Student: The target is an Actinomycetes pyridoxamine 5'-phosphate oxidase N-terminal domain-containing protein: MLAEDVRVLAAGRTLGIFTTLMPGGQPQTSAVWPHADERHILVGTNDSRQKYRNVARDPRVNILLLDPDNSRRYIEVRGRVVQVVRGEEALALARTTFTKWTGSPQVRQAEGERVLLRVRAEHIHRKE

The starting binder is a nanobody, numbered sequentially rather than by an antibody scheme: QVQLVESGGALVQPGGSLRLSCAASGFSVRVYEMSWYRQAPGKEREWVAAIFPGNSYTSYEDSVKGRFTISRDDARNTVYLQMNSLKPEDTAVYYCARFSFTERGVIMYWGQGTQVTVSS

Structure prediction before any mutation:
Amino acid sequence: MLAEDVRVLAAGRTLGIFTTLMPGGQPQTSAVWPHADERHILVGTNDSRQKYRNVARDPRVNILLLDPDNSRRYIEVRGRVVQVVRGEEALALARTTFTKWTGSPQVRQAEGERVLLRVRAEHIHRKE
Amino acid sequence: QVQLVESGGALVQPGGSLRLSCAASGFSVRVYEMSWYRQAPGKEREWVAAIFPGNSYTSYEDSVKGRFTISRDDARNTVYLQMNSLKPEDTAVYYCARFSFTERGVIMYWGQGTQVTVSS
Repeated sequence: MLAEDVRVLAAGRTLGIFTTLMPGGQPQTSAVWPHADERHILVGTNDSRQKYRNVARDPRVNILLLDPDNSRRYIEVRGRVVQVVRGEEALALARTTFTKWTGSPQVRQAEGERVLLRVRAEHIHRKE
Repeated sequence: QVQLVESGGALVQPGGSLRLSCAASGFSVRVYEMSWYRQAPGKEREWVAAIFPGNSYTSYEDSVKGRFTISRDDARNTVYLQMNSLKPEDTAVYYCARFSFTERGVIMYWGQGTQVTVSS
């Protein structure tokens, strides 16, 4: 089970700083709109994006969850992508995160397919 | 067991106000995304408003912005929808919902619904 504070933070209106590994190991970092289920942090993306290509090759990732109510607090999650999901579940993630951040469930159309990345947390560091 | 029970639906005149309540049991409303949906006769169920876990951030469907307010009372484990300036097009059965991702997919837990009728 994912720790409740991590799940609640990830599922709230929280900016995630998501790091994946390029070929050769170079970190690549992007801002994401995270979510969570009972066991995993969820990250939505499109399979045309570099972060997707990176995790398809090397599943190791970091996610820094910034506490929106206290800029000095954060949760760092070191983990790996354990599942890539397509279809209606990936679209549902996109709709709920867009609603959370923009007030509309409409997802911007782009080339490629929406995917949902399930991230297993392996190490959690809390800065208070 | 997850249970959601809506109340407060009524017949009101255009321009009136209502407050809907959603009493929850089996989980804490503070830690899950909670939402209101509505279903008008002959239409699909549509999202109206959401309140997100952790903090009190809220989001609204465009046609209800400025008129409806979703809120949460953590101590009473209850979600509310304050509806002001009601219009005939707000006539619908209103449903409280808990949104959850699981390893098997999205699960929506629904209440039984409460009828709101806006009519002269």

Where does it sit?

Tutor: Every structure and binding outcome here is computed, not measured. In CDR1, Arg30, Val31 and Tyr32 meet target Glu4, Arg7, Val8 and Glu38. In CDR2, Phe52 rests on target Thr99 and Lys100, while framework Trp47 also touches that threonine. CDR3's Phe101 lies among target residues including His35, Leu42, Leu93 and Thr96. Each round modifies the current lead, the best design so far.

Student: Round 1 is Y32R/N55R. Binder Tyr32 hydrogen-bonds to target Glu38, and Asn55 grazes target Arg13, Pro68 and Asp69. Does the pair strengthen or weaken the complex?

Tutor: It weakens it, by prediction. The arginines form salt bridges with target Glu38 and Asp69, but Arg32 also sits near target Arg7. That repulsion may contribute, though the substitutions aren't separated.

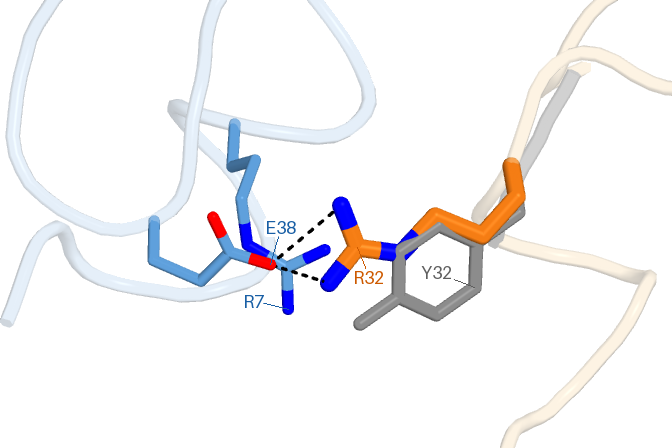
Y32R beside target Arg7 and Glu38, with the old side chain gray, the new one orange and target residues blue. The close-ups each come from a single predicted structure, whose polar contacts are dashed; the text goes by what most predictions agree on, which may be fewer bonds.

Student: Binder Phe99 lies against target Thr96. Is the F99K variant a stronger binder?

Tutor: Yes, it is predicted stronger and becomes the current lead. Lys99 hydrogen-bonds to that threonine, whose hydroxyl may suit a polar neighbor better than an aromatic ring.

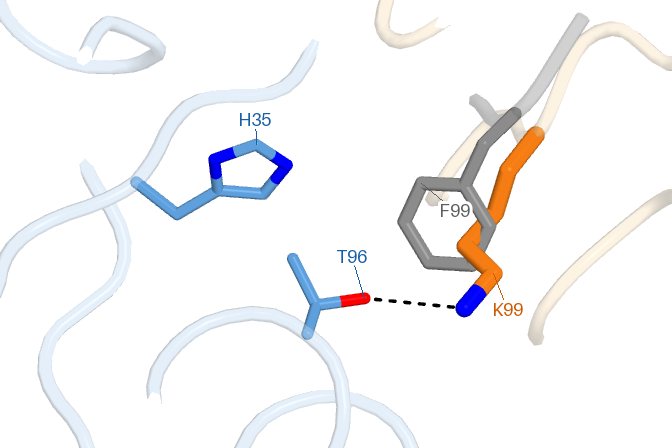
F99K with target His35 and Thr96.

Student: Binder Asn55 now hydrogen-bonds to target Asp69, and Gly105 brushes target Glu89. Does N55A/G105H give better affinity?

Tutor: No, far poorer predicted affinity. Ala55 loses the hydrogen bond, His105 adds no firm contact, and binder Phe101 slips off target Thr96. Either substitution could be responsible.

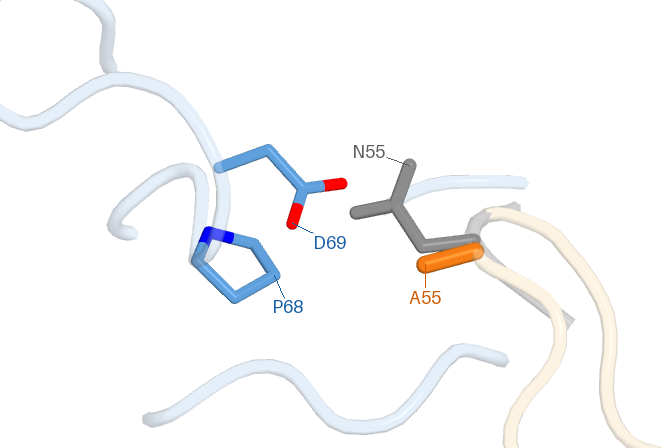
N55A with target Pro68 and Asp69.

Student: Binder Pro53 nestles against target Val8 and Ala11. Is P53R likely to harm binding?

Tutor: Yes, severe harm is expected. The variant can't be placed reliably, so its contacts are unknown. A long, charged side chain plausibly fits this small nonpolar patch badly.

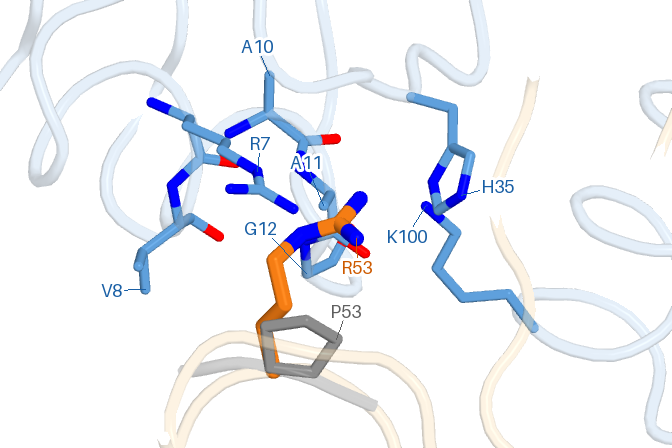
P53R overlaid on the earlier design's pose, near target Val8, Ala11 and Gly12.

Student: Binder Val31 touches target Glu4 and Val8. Would V31T be a gain or a loss?

Tutor: Neither, as modelled. Thr31 hydrogen-bonds to target Arg7 through backbone and side chain, but binder Arg30 loses its salt bridge to target Glu4, perhaps cancelling the benefit.

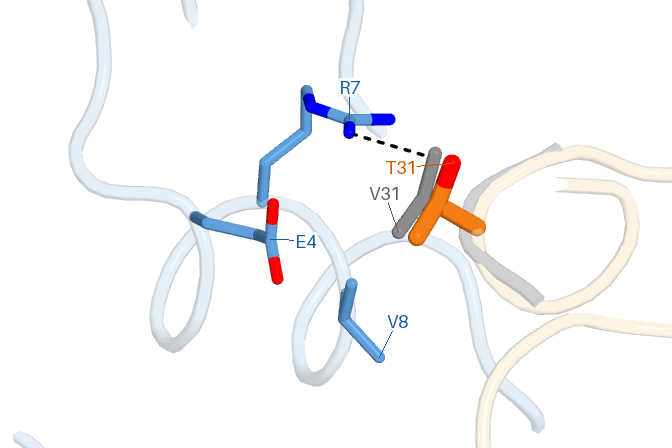
V31T with target Glu4, Arg7 and Val8.

Student: Round 6 is P53Q/Y57I, replacing the proline on target Val8 and Ala11 and the tyrosine on target Arg13. Does it strengthen or weaken the complex?

Tutor: It greatly weakens the predicted complex, leaving no dependable pose. Given P53R, losing the proline is the natural suspect, but Ile57 may contribute.

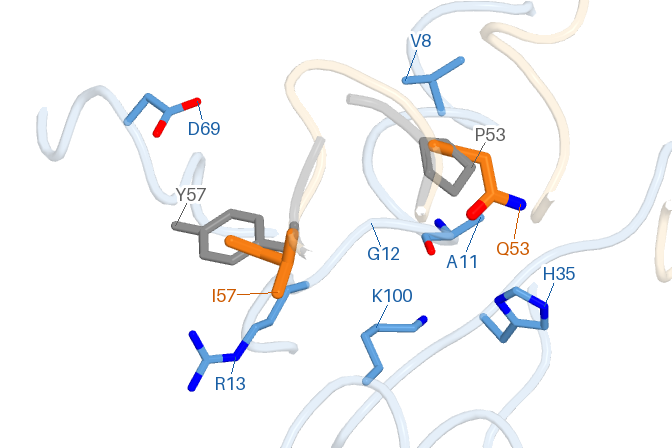
P53Q/Y57I with target residues including Val8, Ala11 and Arg13.

Student: Binder Val31 still sits on target Glu4 and Val8. Is V31K stronger than the current lead?

Tutor: No, it is computed to be equivalent. Lys31 forms a salt bridge with target Glu4 while binder Arg30 loses its own, which looks like an exchange of partners.

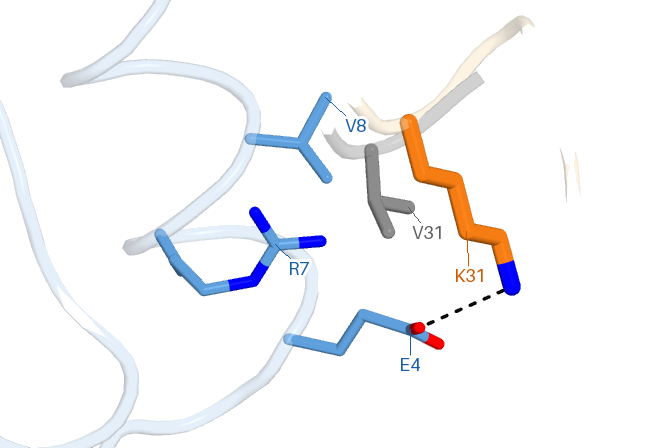
V31K with target Glu4, Arg7 and Val8.

Student: N55G removes the side chain that hydrogen-bonds to target Asp69. Does it improve affinity?

Tutor: No, predicted affinity is poorer. Gly55 keeps no stable contact with the target. The missing amide probably matters, and glycine may also loosen CDR2.

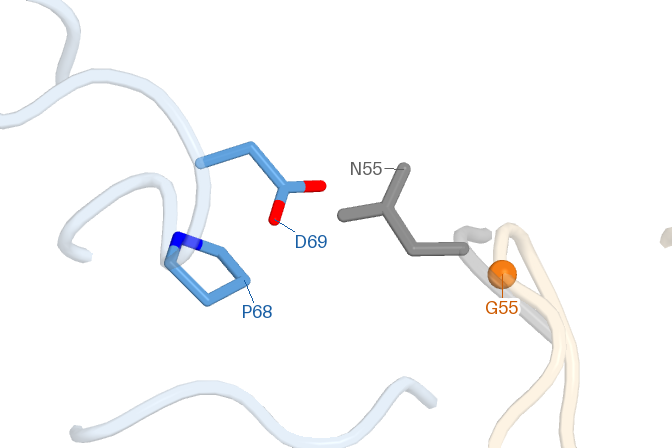
N55G with target Pro68 and Asp69.

Student: Binder Lys99 hydrogen-bonds to target Thr96, and Glu103 skims target Arg39, His40 and Arg118. Is K99E/E103D likely to be harmful?

Tutor: Yes, the prediction is weaker binding. Glu99 keeps the hydrogen bond, and Asp103 forms salt bridges with both arginines but approaches target Asp37. That repulsion could count against it, as could binder Glu33 losing its bond to target Thr96.

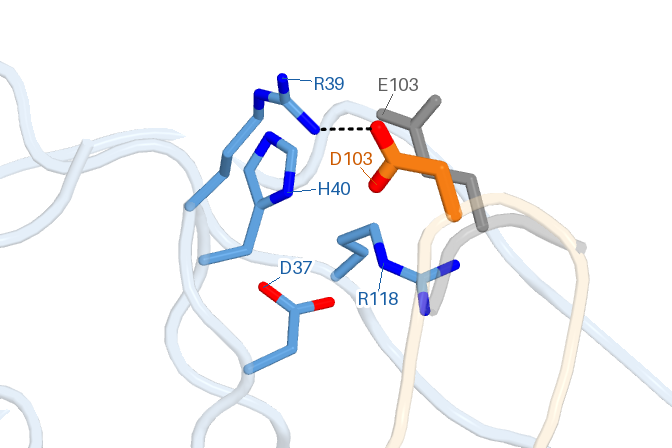
E103D with target Asp37, Arg39, His40 and Arg118.

Student: So the current lead still carries only F99K. Would V31L, at the contact with target Glu4 and Val8, be a gain or a loss?

Tutor: A predicted gain, and it is kept. Leu31 rests on target Glu4 and makes a backbone hydrogen bond to target Arg7, while binder Lys99 gains contact with target Ala92. Thr31 and Lys31 make that backbone bond too, so leucine's larger nonpolar shape may be what improves the fit.

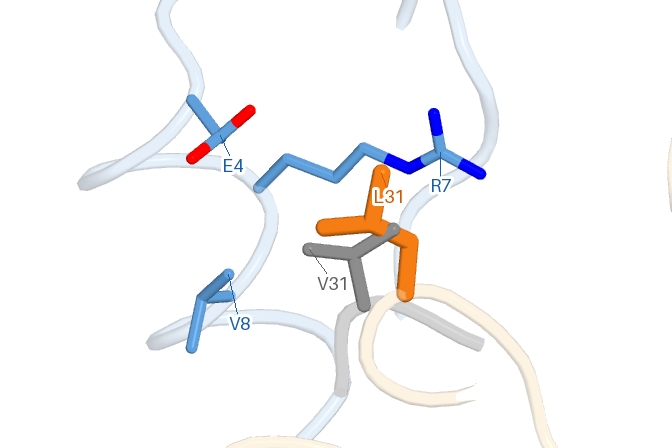
V31L with target Glu4, Arg7 and Val8.

Student: Round 11 is L31K/A50W. Leu31 contacts target Glu4 and Arg7, and binder Ala50 hardly reaches target Thr99. Does this strengthen or weaken the complex?

Tutor: It weakens it sharply in the prediction. Trp50 presses on target Thr96 and Thr99, and Lys31 pairs with target Glu4, but binder Arg30, Tyr32 and Glu33 each lose a polar contact. Since lysine is tolerated in round 7, tryptophan's bulk is the likelier cause, though that is unproven.

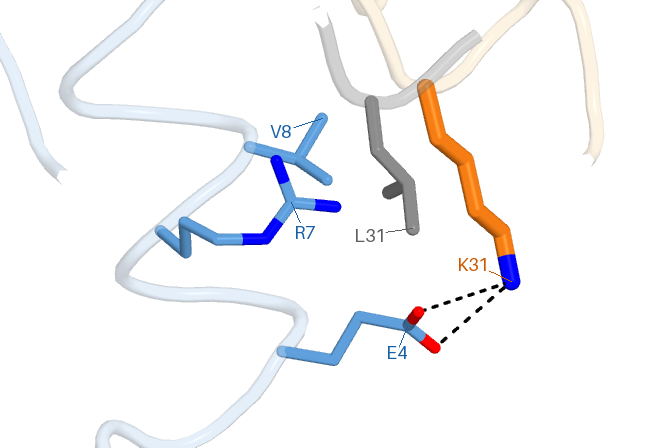
L31K with target Glu4, Arg7 and Val8.

Student: Binder Lys99 hydrogen-bonds to the target's Thr96 and Ala92 backbone, near positively charged target Arg95. Is K99T a stronger binder?

Tutor: No, it is modelled as equivalent, so lysine stays. The new threonine only grazes target Thr96. Perhaps relief from repulsion offsets the lost bonds, or removing phenylalanine matters more than adding lysine.

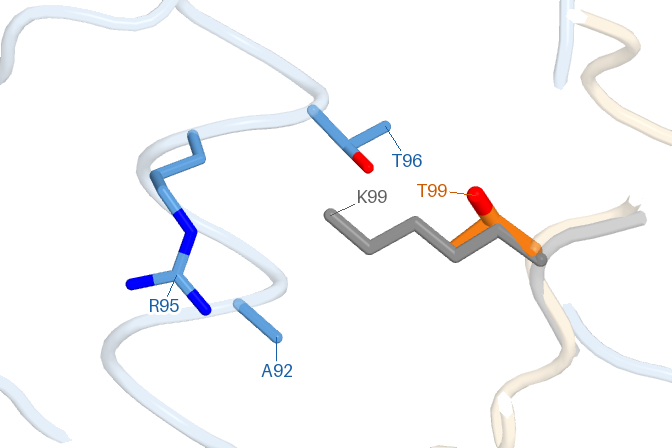
K99T with target Ala92, Arg95 and Thr96.

Student: Binder Tyr57 leans on target Arg13. Does Y57Q give better affinity?

Tutor: No, predicted affinity is about equal, and the current lead stands. Gln57 lies against the same arginine, suggesting the ring is dispensable.

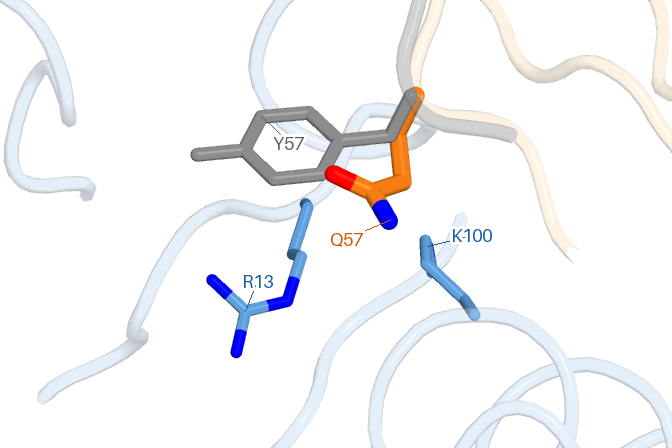
Y57Q with target Arg13 and Lys100.

Student: Binder Phe52 covers target Thr99 and Lys100, while Glu103 now pairs with target Arg39 and touches target His40. Is F52L/E103Y likely to be harmful?

Tutor: Yes, a large loss is predicted, with no trustworthy pose. Losing either the aromatic surface or the salt bridge might explain it.

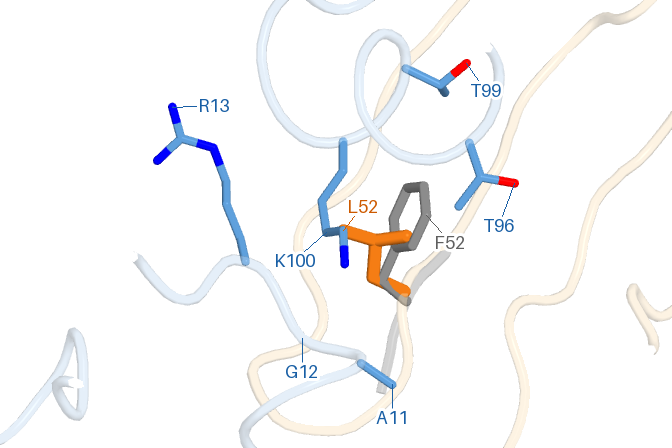
F52L overlaid on the earlier design's pose, near target Thr96, Thr99 and Lys100.

Student: Binder Tyr32 hydrogen-bonds to target Arg7 and Glu38, and Tyr57 remains on target Arg13. Would Y32N/Y57A be a gain or a loss?

Tutor: A computed gain, and both substitutions join the current lead. Asn32 keeps the bond to target Arg7. Ala57 scarcely meets target Arg13, but binder Thr58 gains a backbone hydrogen bond to it. Smaller side chains may allow a closer approach, though neither can be credited alone.

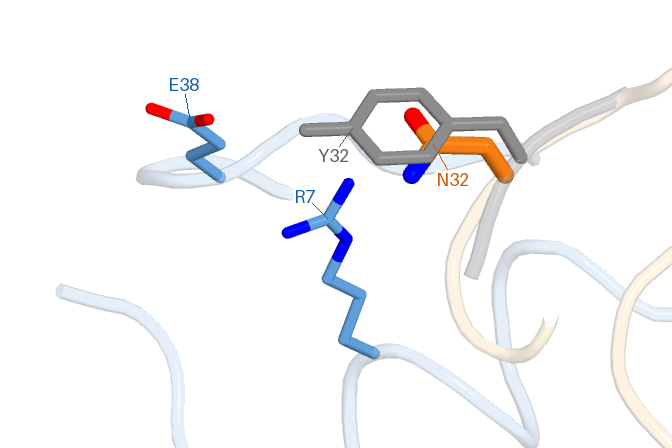
Y32N with target Arg7 and Glu38.

Student: Binder Asn55 now only brushes target Asp69. Does N55D strengthen or weaken the complex?

Tutor: It is predicted to weaken it greatly. Asp55 is nearly the same shape but puts a negative charge beside the target's aspartate, so repulsion is the likely cause.

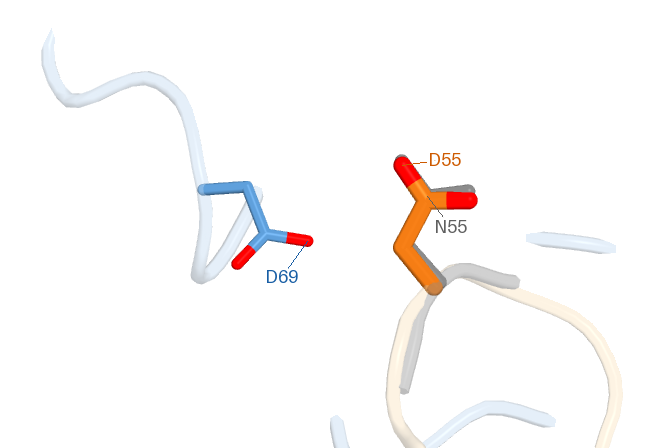
N55D with target Asp69.

Student: Which design comes out best overall?

Tutor: V31L/Y32N/Y57A/F99K, which has a confidently modelled interface and is predicted to bind far better than the start: QVQLVESGGALVQPGGSLRLSCAASGFSVRLNEMSWYRQAPGKEREWVAAIFPGNSATSYEDSVKGRFTISRDDARNTVYLQMNSLKPEDTAVYYCARKSFTERGVIMYWGQGTQVTVSS

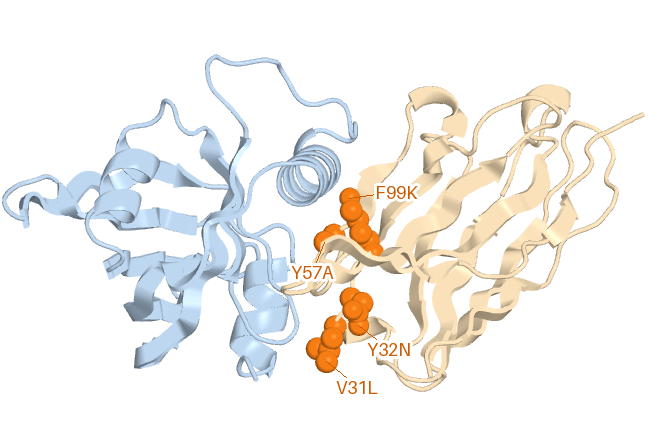
The final complex, with the target pale blue, the binder pale orange and side chains changed from the start as orange spheres.

Student: What does this target want from a binder?

Tutor: The predictions favor a nonpolar core. Binder Phe101 sits among target His35, Leu42, Ala92, Leu93, Thr96 and Leu116, binder Trp47 and Phe52 flank target Thr99, and compact Pro53 meets target Val8 and Ala11. Around these, binder Arg30, Glu33, Ser59 and Thr102 make polar contacts with target Glu4, Thr96, Thr99 and Arg118, respectively. Of these binder positions, only 52 and 53 are probed by substitution.

They also favor leucine at binder position 31, neutral asparagine at 55, lysine or threonine at 99, and the smaller Asn32 and Ala57 together. They argue against arginine at 53 and aspartate or glycine at 55. Arginine at 32, tryptophan at 50 and replacements of Phe52 or Glu103 look risky too, though that evidence comes only from paired substitutions. An added salt bridge is not enough to improve predicted binding here, particularly when a like charge lies nearby.